Side-chain swaps in an antibody Fv against GABA(A) receptor-associated protein

The target is GABA(A) receptor-associated protein from Neognathae: MKFLYKEEHPFEKRRCEGEKIRKKYPDRVPVIVEKAPKARIGDLDKKKYLVPSDLTVGQFYFLIRKRIHLRAEDALFFFVNNVIPPTSATMGQLYQEHHEEDFFLYIAYSDESVYGA

The starting Fv, numbered sequentially along each chain, is: VH: QVQLQQSGPRLVRPSQTLSLTCAISGDSISYSLHGWSWIRQSPSRGLEWLGRTYLFSSWRNDYAVSVKSRITVNPDTSRNQFTLQLNSVTPEDTALYYCARSEDILDFGPSRPLDYWGQGTLVTVSS VL: QSALTQPASVSGSPGQSITISCTGTSSDVEDYDDVNWYQQHPDKAPKVLLYEGNKRPSGVSSRFSGSKSGNTASLTISGLQAEDQADYHCSSEYDDTTVVFGGGTKLTVL

Modelled complex:
Amino acid sequence: MKFLYKEEHPFEKRRCEGEKIRKKYPDRVPVIVEKAPKARIGDLDKKKYLVPSDLTVGQFYFLIRKRIHLRAEDALFFFVNNVIPPTSATMGQLYQEHHEEDFFLYIAYSDESVYGA
Amino acid sequence: QVQLQQSGPRLVRPSQTLSLTCAISGDSISYSLHGWSWIRQSPSRGLEWLGRTYLFSSWRNDYAVSVKSRITVNPDTSRNQFTLQLNSVTPEDTALYYCARSEDILDFGPSRPLDYWGQGTLVTVSS
Amino acid sequence: QSALTQPASVSGSPGQSITISCTGTSSDVEDYDDVNWYQQHPDKAPKVLLYEGNKRPSGVSSRFSGSKSGNTASLTISGLQAEDQADYHCSSEYDDTTVVFGGGTKLTVL
């Protein structure tokens, strides 16, 4: 998946920052959240988050819906490595399984159930 | 236009519990992206953050080490307010007490500014 | 880190630039996004002046700027005005669960 954050920040800067944050805040995980390509959905005003590791994916989903001001009828999907993560997983579990070499977890969001559609 | 309005007694006797209330307008305490803090200020110690409450799946608290054994911060979602209780006060707890809102508790980095403050309540602890 | 050190007072004349320091006892200040600055006029609550080291909220003059060197964050006020006479506080989050303030700096405009 393609993220603007990676284009805007060199790998070594991202890795240094991610490693420092993980050491400083062991009960939280650093997450990048960006809109998927071609998605017709509201933008986030921020893309970088420090999320409690015991928060569920479903709870984080709810918080992101609030930040982009979605109505109850509006669709929202998360993608991690081109798949929709289970809502019952914790953000810590998702991070452990899918974080990148820069120590960040990357999540795309869309109004479509297929990434890049 | 977020406003924080404080209330509570201005005089508390030593060994009693200091209780203050912060009412919120223009925002909802159930908005899980913000933290709700108490801070005090005295000439001898300057500004001192006491603790906060915030909603991550359930209500959580962070408390300053200096008061952790005596403090409780509680949300009251039905009244859109939060409270401070500080037990077993001494004259050293005499201070100007503020409530404040932390911006987005999910923000990356630990620099979460206190963006809205209450008007302050001077609490004197004396016999 | 449990404390941030600020000078007790600084002074300057109208039109000058002045700098207020905020020094930690460890490397926690290395990242500007770890420090907030507050301005407090007499008998008023503090208000956010800078956050994440050098970012300004809407309505805060560009005369206020932040920087850092090593363990020291700095607030610089350029073009000093009488209205800048106030107390200035720095803060940081210690270990994710604890907010600490500096001792505060009284700025006198001569």
């Amino acid at each position: 998946m393609k993220f603007l954050y990676k284009e805007e920040h060199p790998f070594e800067k991202r890795r240094c920052e991610g490693e420092k944050i993980r050491k400083k805040y062991p009960d939280r995980v650093p997450v990048i959240v960006e809109k998927a390509p071609k998605a017709r959905i509201g933008d986030l005003d921020k893309k970088k988050y420090l999320v409690p590791s015991d928060l569920t994916v479903g709870q984080f989903y709810f918080l992101i819906r609030k930040r982009i001001h979605l109505r109850a009828e509006d669709a929202l999907f998360f993608f991690v490595n081109n798949v929709i993560p289970p809502t019952s997983a914790t953000m810590g579990q998702l991070y452990q399984e899918h974080h990148e070499e820069d120590f960040f977890l990357y999540i795309a969001y869309s109004d479509e159930s297929v990434y890049g559609a | 236009q977020v406003q924080l309005q404080q209330s509570g007694p201005r005089l508390v006797r030593p060994s009693q519990t200091l209780s203050l209330t912060c009412a919120i307008s223009g925002d909802s305490i159930s908005y899980s992206l913000h933290g709700w803090s108490w801070i005090r200020q005295s000439p001898s110690r300057g500004l001192e953050w006491l603790g906060r409450t915030y909603l991550f799946s359930s209500w959580r608290n962070d408390y300053a080490v200096s008061v952790k054994s005596r403090i409780t911060v509680n949300p009251d979602t039905s009244r859109n307010q939060f409270t401070l209780q500080l037990n077993s006060v001494t004259p050293e707890d005499t201070a100007l007490y503020y409530c404040a809102r932390s911006e987005d508790i999910l923000d990356f980095g630990p620099s979460r500014p206190l963006d809205y403050w209450g008007q302050g309540t001077l609490v004197t602890v004396s016999s | 880190q449990s404390a941030l050190t600020q000078p007790a007072s600084v002074s300057g004349s109208p039109g000058q630039s002045i700098t207020i320091s905020c020094t930690g006892t460890s490397s926690d200040v290395e990242d500007y996004d770890d420090v907030n600055w507050y301005q407090q006029h007499p008998d008023k609550a503090p208000k956010v002046l800078l956050y994440e080291g050098n970012k300004r909220p809407s309505g805060v003059s560009s005369r206020f700027s932040g920087s850092k060197s090593g363990n020291t964050a700095s607030l610089t006020i350029s073009g000093l005005q009488a209205e800048d006479q106030a107390d200035y506080h720095c803060s940081s989050e210690y270990d994710d669960t604890t907010v600490v303030f500096g001792g505060g700096t009284k700025l006198t405009v001569l």

All structures and binding outcomes here are computational estimates, and none has been measured.

The first variant is VH S32F/S57E. VH Ser32 grazes target Lys66, and VH Ser57 rests against target Gln59. Once these swaps are made, the binder is expected to grip more loosely than the running best, here the starting design. No reliable pose emerges, so contacts cannot explain the loss.

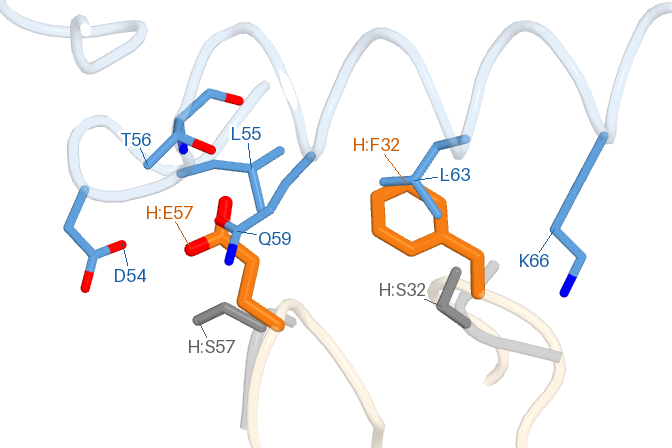
VH S32F/S57E is laid onto the earlier pose near target Asp54, Gln59 and Lys66, with old side chains gray, new ones orange and target residues blue. Throughout, dashed lines are the polar contacts of just the one model drawn; the text follows the consensus of the predictions, so the two can differ.

VH R60Y with VL D96W replaces two salt-bridging residues: VH Arg60 pairs with target Asp54, while VL Asp96 pairs with target Arg28 and touches Tyr25. In the model, this variant looks neither better nor worse than the running best and is set aside. The binder repositions, with VH Tyr60 touching target Pro52 and hydrogen-bonding to Asp54, and VL Trp96 meeting target Ile21 and Leu50. Nonpolar contact may offset the lost charge pairs.

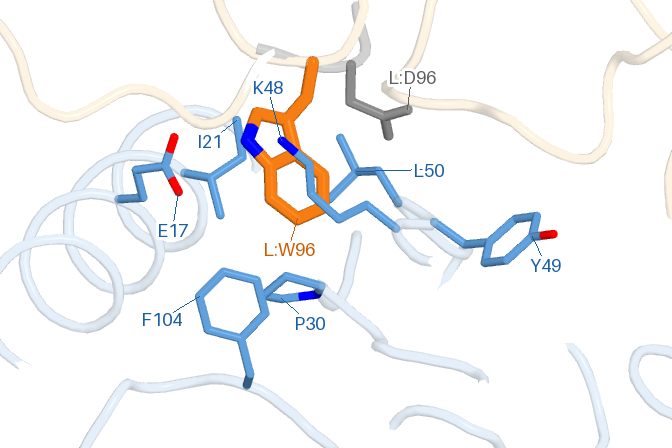
VL D96W is shown near target Ile21 and Leu50, with the old binder laid onto the new pose.

VH Y31K with VL D96T changes the same aspartate and a tyrosine lying against target Lys66. The pair is predicted to be neutral for binding and is not kept. VH Lys31 makes a backbone hydrogen bond to target Lys66, and VL Thr96 still touches target Tyr25. VH Asp62 takes over the salt bridge to target Arg28, which may compensate.

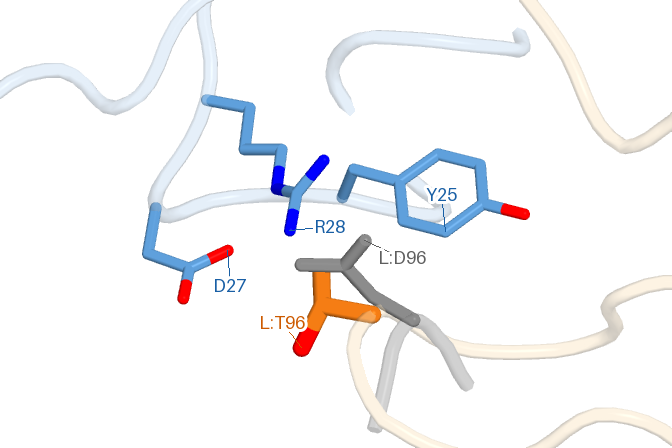
VL D96T is shown with target Tyr25, Asp27 and Arg28.

VH D107M replaces an aspartate salt-bridged to target Lys46. Adding it should make binding no different, so the starting design stays. The methionine still lies against that lysine, suggesting that the charge pair is dispensable.

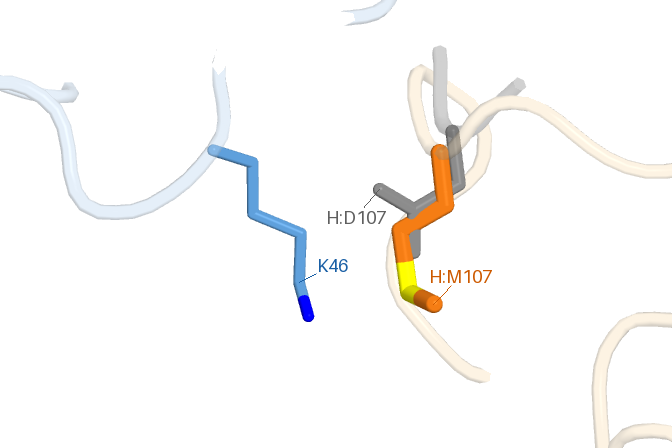
VH D107M is shown beside target Lys46.

VH F56H/R112G alters a phenylalanine resting on target Pro52 and an arginine near the like-charged target Arg28. With both swaps, the binder is predicted to hold the target more loosely than the running best does. The model settles on no dependable pose, leaving the cause unknown.

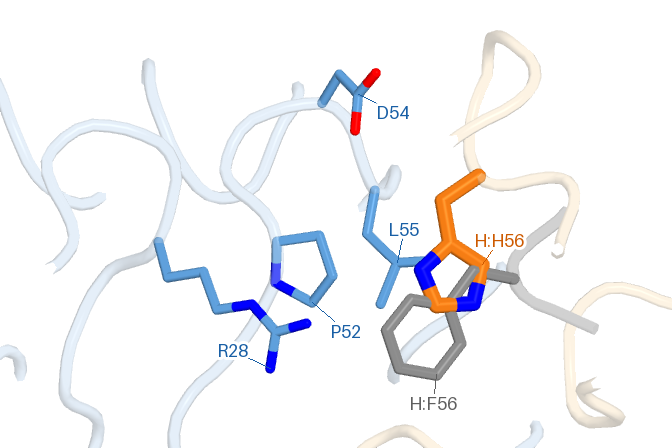
VH F56H is shown with target Arg28, Pro52, Asp54 and Leu55.

VH F56Y with VL D96S revisits the ring on target Pro52 and the aspartate paired with target Arg28. The modelled variant looks like a better binder and becomes the running best. VH Tyr56 reaches target Leu55 and Leu63 as well as Pro52, while VL Ser96 touches target Tyr25 and Arg28 without a salt bridge. Broader nonpolar contact may help, though neither swap can be credited alone.

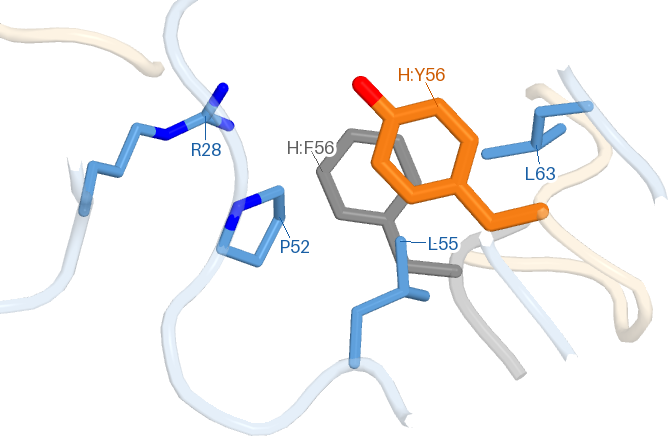
VH F56Y is shown with target Pro52, Leu55 and Leu63.

VH Y56R/D107T replaces that tyrosine and the aspartate paired with target Lys46. The combination is predicted to be neutral for binding and is dropped. In an altered pose, VH Arg56 keeps target Pro52 and Leu55, and adds a salt bridge to Asp54 and a backbone hydrogen bond to Gln59. These gains may be cancelled by its nearness to the positive target Arg28 and by VH Thr107 only brushing target Lys46 and Leu50.

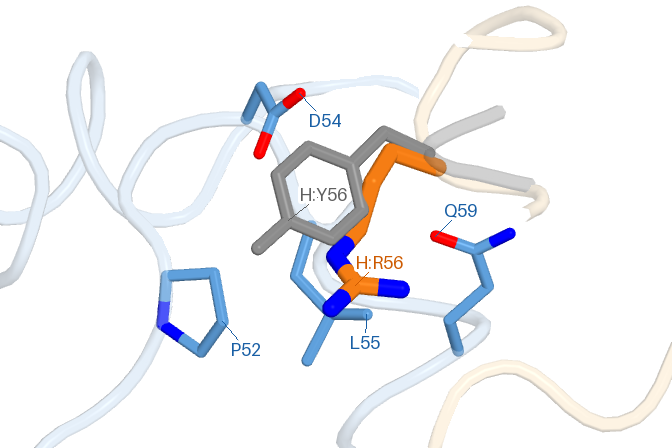
VH Y56R is shown near target Pro52, Asp54 and Gln59, with the old binder laid onto the new pose.

VH S32E/F108W changes the serine grazing target Lys66 and a phenylalanine in a pocket formed by target Glu17, Ile21, Pro30, Lys48, Tyr49, Leu50 and Phe104. Adding these swaps should weaken binding. Both new residues keep the same neighbours, but the binder moves and VH Leu106 loses target Leu63. The larger ring may fit poorly, although the glutamate could also contribute.

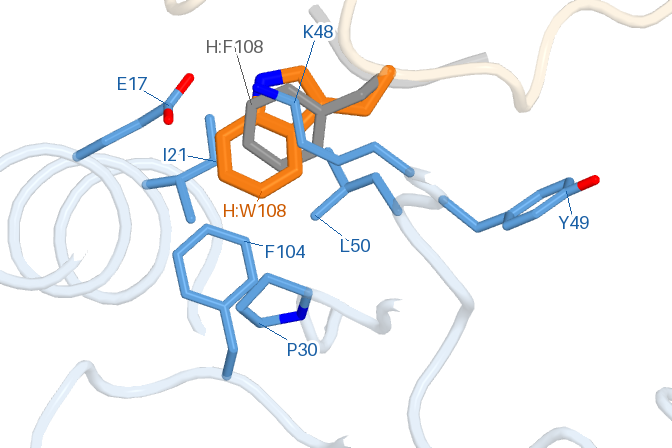
VH F108W is shown among target Ile21, Pro30, Leu50 and Phe104.

VH L106I alters a leucine that touches target Leu63 and shares a backbone-to-backbone hydrogen bond with Leu50, on a target strand. Once it is made, the predicted grip is looser than that of the running best. Isoleucine keeps the hydrogen bond but contacts target Tyr49 and Val51 instead of Leu63. Branching next to the backbone may suit this site less well.

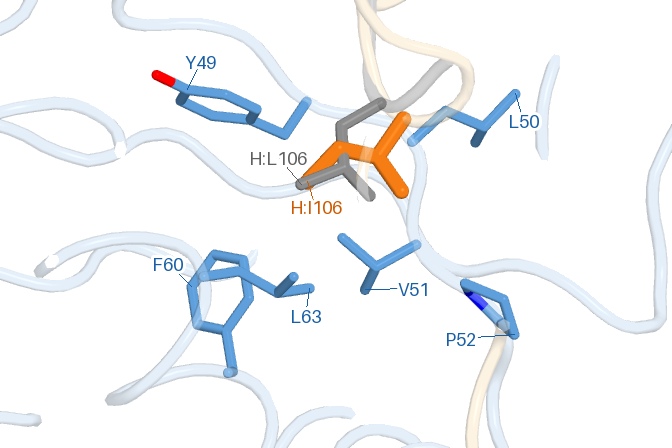
VH L106I is shown with target Tyr49, Leu50, Val51 and Leu63.

VH Y56L removes the ring spanning target Pro52, Leu55 and Leu63. By prediction, this variant looks like a better binder, and it becomes the running best. Leucine touches only Pro52 of these, but VH Ser57 gains a hydrogen bond to target Gln59, and VL Glu93 a backbone hydrogen bond to target Lys24. A smaller nonpolar side chain may let the other loops settle.

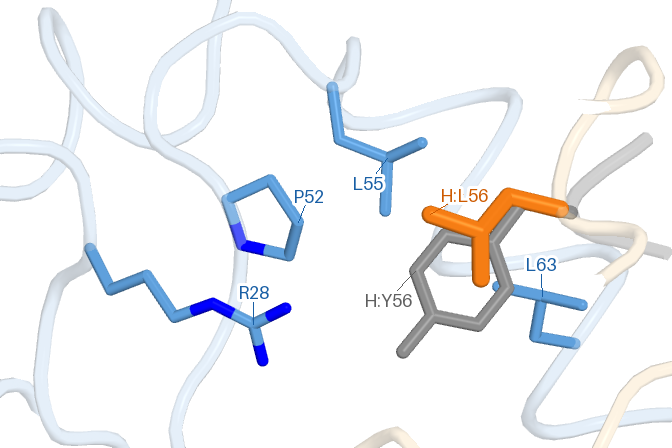
VH Y56L is shown with target Pro52, Leu55 and Leu63.

On this new background, VH L106I again replaces the leucine bonded to target Leu50 and touching Leu63. It is predicted to be detrimental to binding. The binder reorients, and isoleucine meets target Pro52, Phe60 and Leu63 but loses the backbone bond, while VH Ser57 leaves target Gln59. The added nonpolar contact apparently does not repay these losses.

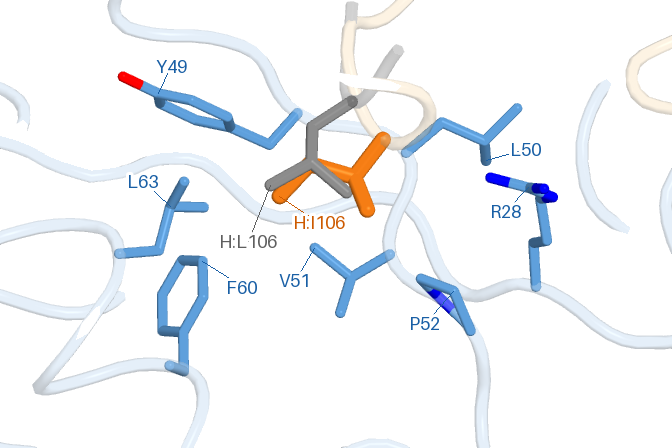
VH L106I is shown with target Leu50, Pro52, Phe60 and Leu63.

VH F108W, now alone, enlarges the ring in the pocket around target Ile21, Pro30 and Phe104. Adding it should make binding weaker. Tryptophan retains the phenylalanine's partners and adds target Leu50, so lost contacts are not the explanation. The pocket may be too snug for it.

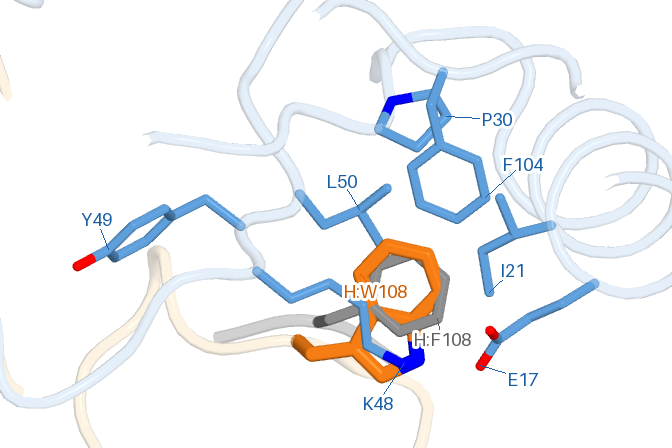
VH F108W is shown among target Ile21, Lys48, Leu50 and Phe104.

VH F108M exchanges the same pocket ring for a flexible chain. With this swap, the binder is expected to grip far more loosely than the running best. Methionine reaches the same target residues plus Leu50, and its backbone bonds to that of Lys48. However, the binder moves, and VH Ile105 loses its backbone hydrogen bond to target Arg28 while VH Pro110 leaves target Tyr25. A rigid ring of phenylalanine's size probably holds this loop in place.

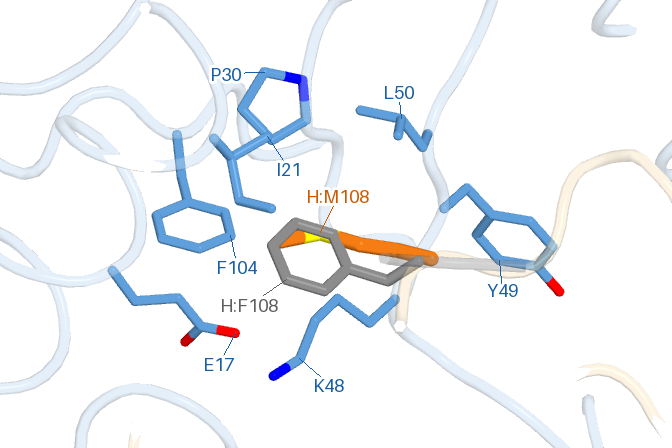
VH F108M is shown among target Ile21, Pro30, Lys48 and Phe104.

VH L106H with VL E93P changes residues that make backbone hydrogen bonds to target Leu50 and Lys24, respectively. The modelled variant looks like a worse binder than the running best. Both bonds vanish in a rearranged complex, where VH His106 touches target Leu63 and VL Pro93 skims target Tyr25. Either swap could be responsible.

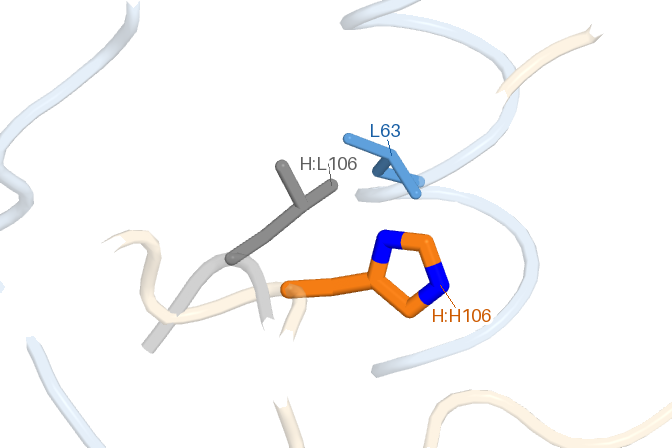
VH L106H is shown beside target Leu63, with the old binder laid onto the new pose.

VH L33V shortens a side chain lying against target Arg67. It is predicted to benefit binding and joins the running best. Valine keeps the contact, and VH Leu106 now reaches the same arginine, perhaps because the smaller residue leaves room.

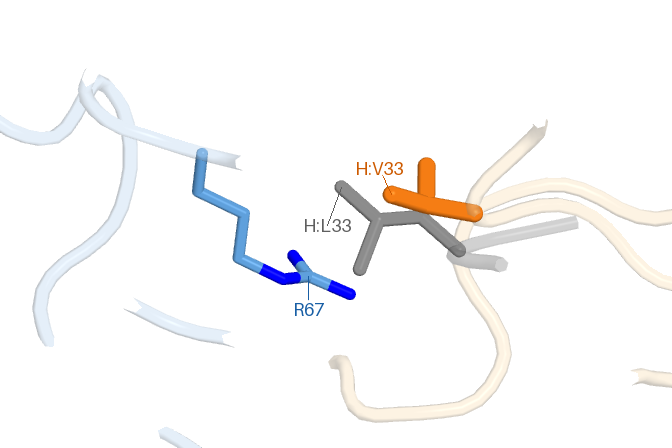
VH L33V is shown beside target Arg67.

VH Y31I/L106I replaces a tyrosine now only grazing target Lys66 and the leucine that bonds to target Leu50 and touches Arg67. Adding the pair should make binding much weaker. VH Ile31 meets target Phe62, and VH Ile106 keeps its backbone bond amid target Tyr49, Val51, Phe60 and Leu63. However, VH Phe108 loses target Pro30 and a backbone bond to Lys48, suggesting that the pocket ring sits less well.

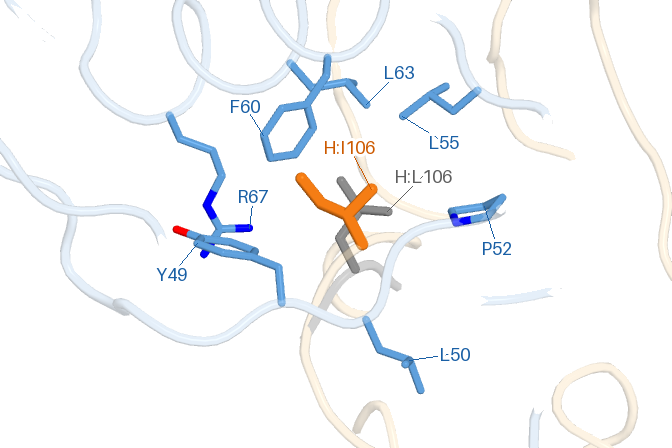
VH L106I is shown with target Tyr49, Leu50, Phe60 and Leu63.

VH Y31I/I105P changes the same tyrosine near target Lys66 and an isoleucine with a backbone hydrogen bond to target Arg28. Once both swaps are made, the binder is predicted to grip more tightly than the running best, and they are kept. VH Ile31 makes a backbone hydrogen bond to target Lys66, and VH Pro105 preserves the one to target Arg28. VH Val33 also reaches target Lys66, and VH Glu103 gains a salt bridge to target Lys46. Proline may stiffen the loop usefully, but its effect is not isolated.

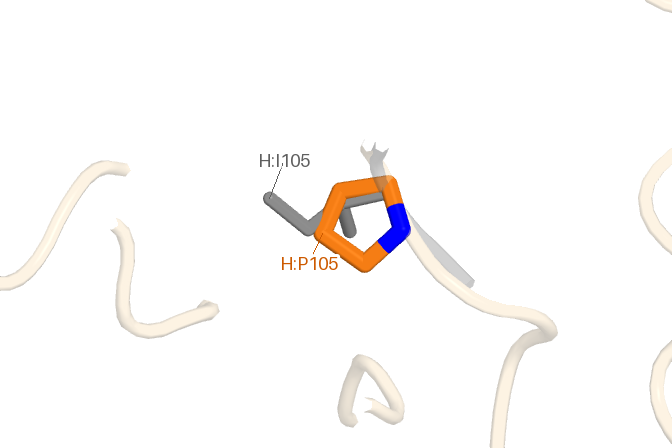
VH I105P is shown with no target residue close enough to draw.

The overall best design carries VH Y31I/L33V/F56L/I105P and VL D96S. It has a confidently modelled interface and is predicted to bind far better than the start: VH: QVQLQQSGPRLVRPSQTLSLTCAISGDSISISVHGWSWIRQSPSRGLEWLGRTYLLSSWRNDYAVSVKSRITVNPDTSRNQFTLQLNSVTPEDTALYYCARSEDPLDFGPSRPLDYWGQGTLVTVSS VL: QSALTQPASVSGSPGQSITISCTGTSSDVEDYDDVNWYQQHPDKAPKVLLYEGNKRPSGVSSRFSGSKSGNTASLTISGLQAEDQADYHCSSEYDSTTVVFGGGTKLTVL

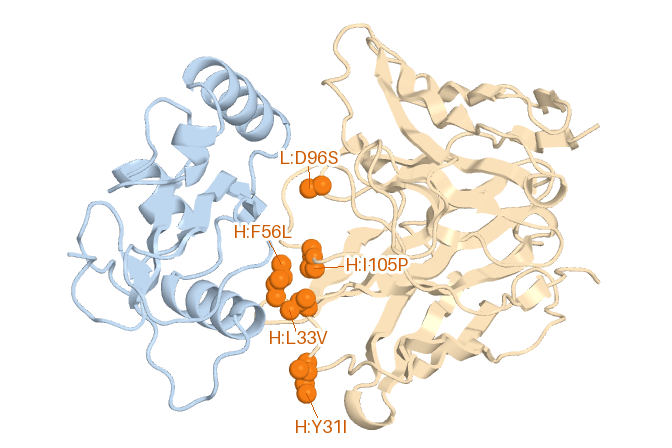
The final complex is shown with the target pale blue, the binder pale orange and the changed side chains as orange spheres.

The predictions favor a binder anchored by the third VH binding loop. VH Phe108 fills the pocket around target Ile21, Pro30 and Phe104, and VH Leu106 lies against target Val51, Leu63 and Arg67, while their backbones bond to the target strand at Lys48 and Leu50. Acidic VH Glu103, Asp104 and Asp107 pair with target Lys46 and Arg67, although the charge at VH 107 appears optional.

Around this core, the predictions favor modest nonpolar side chains: leucine at VH 56 over target Pro52 and valine at VH 33 against target Arg67. VH Ile31, VH Pro105 and VL Ser96 are supported only as parts of paired swaps. The predictions argue against tryptophan or methionine at VH 108 and isoleucine at VH 106, where shape seems to matter more than touching additional target residues.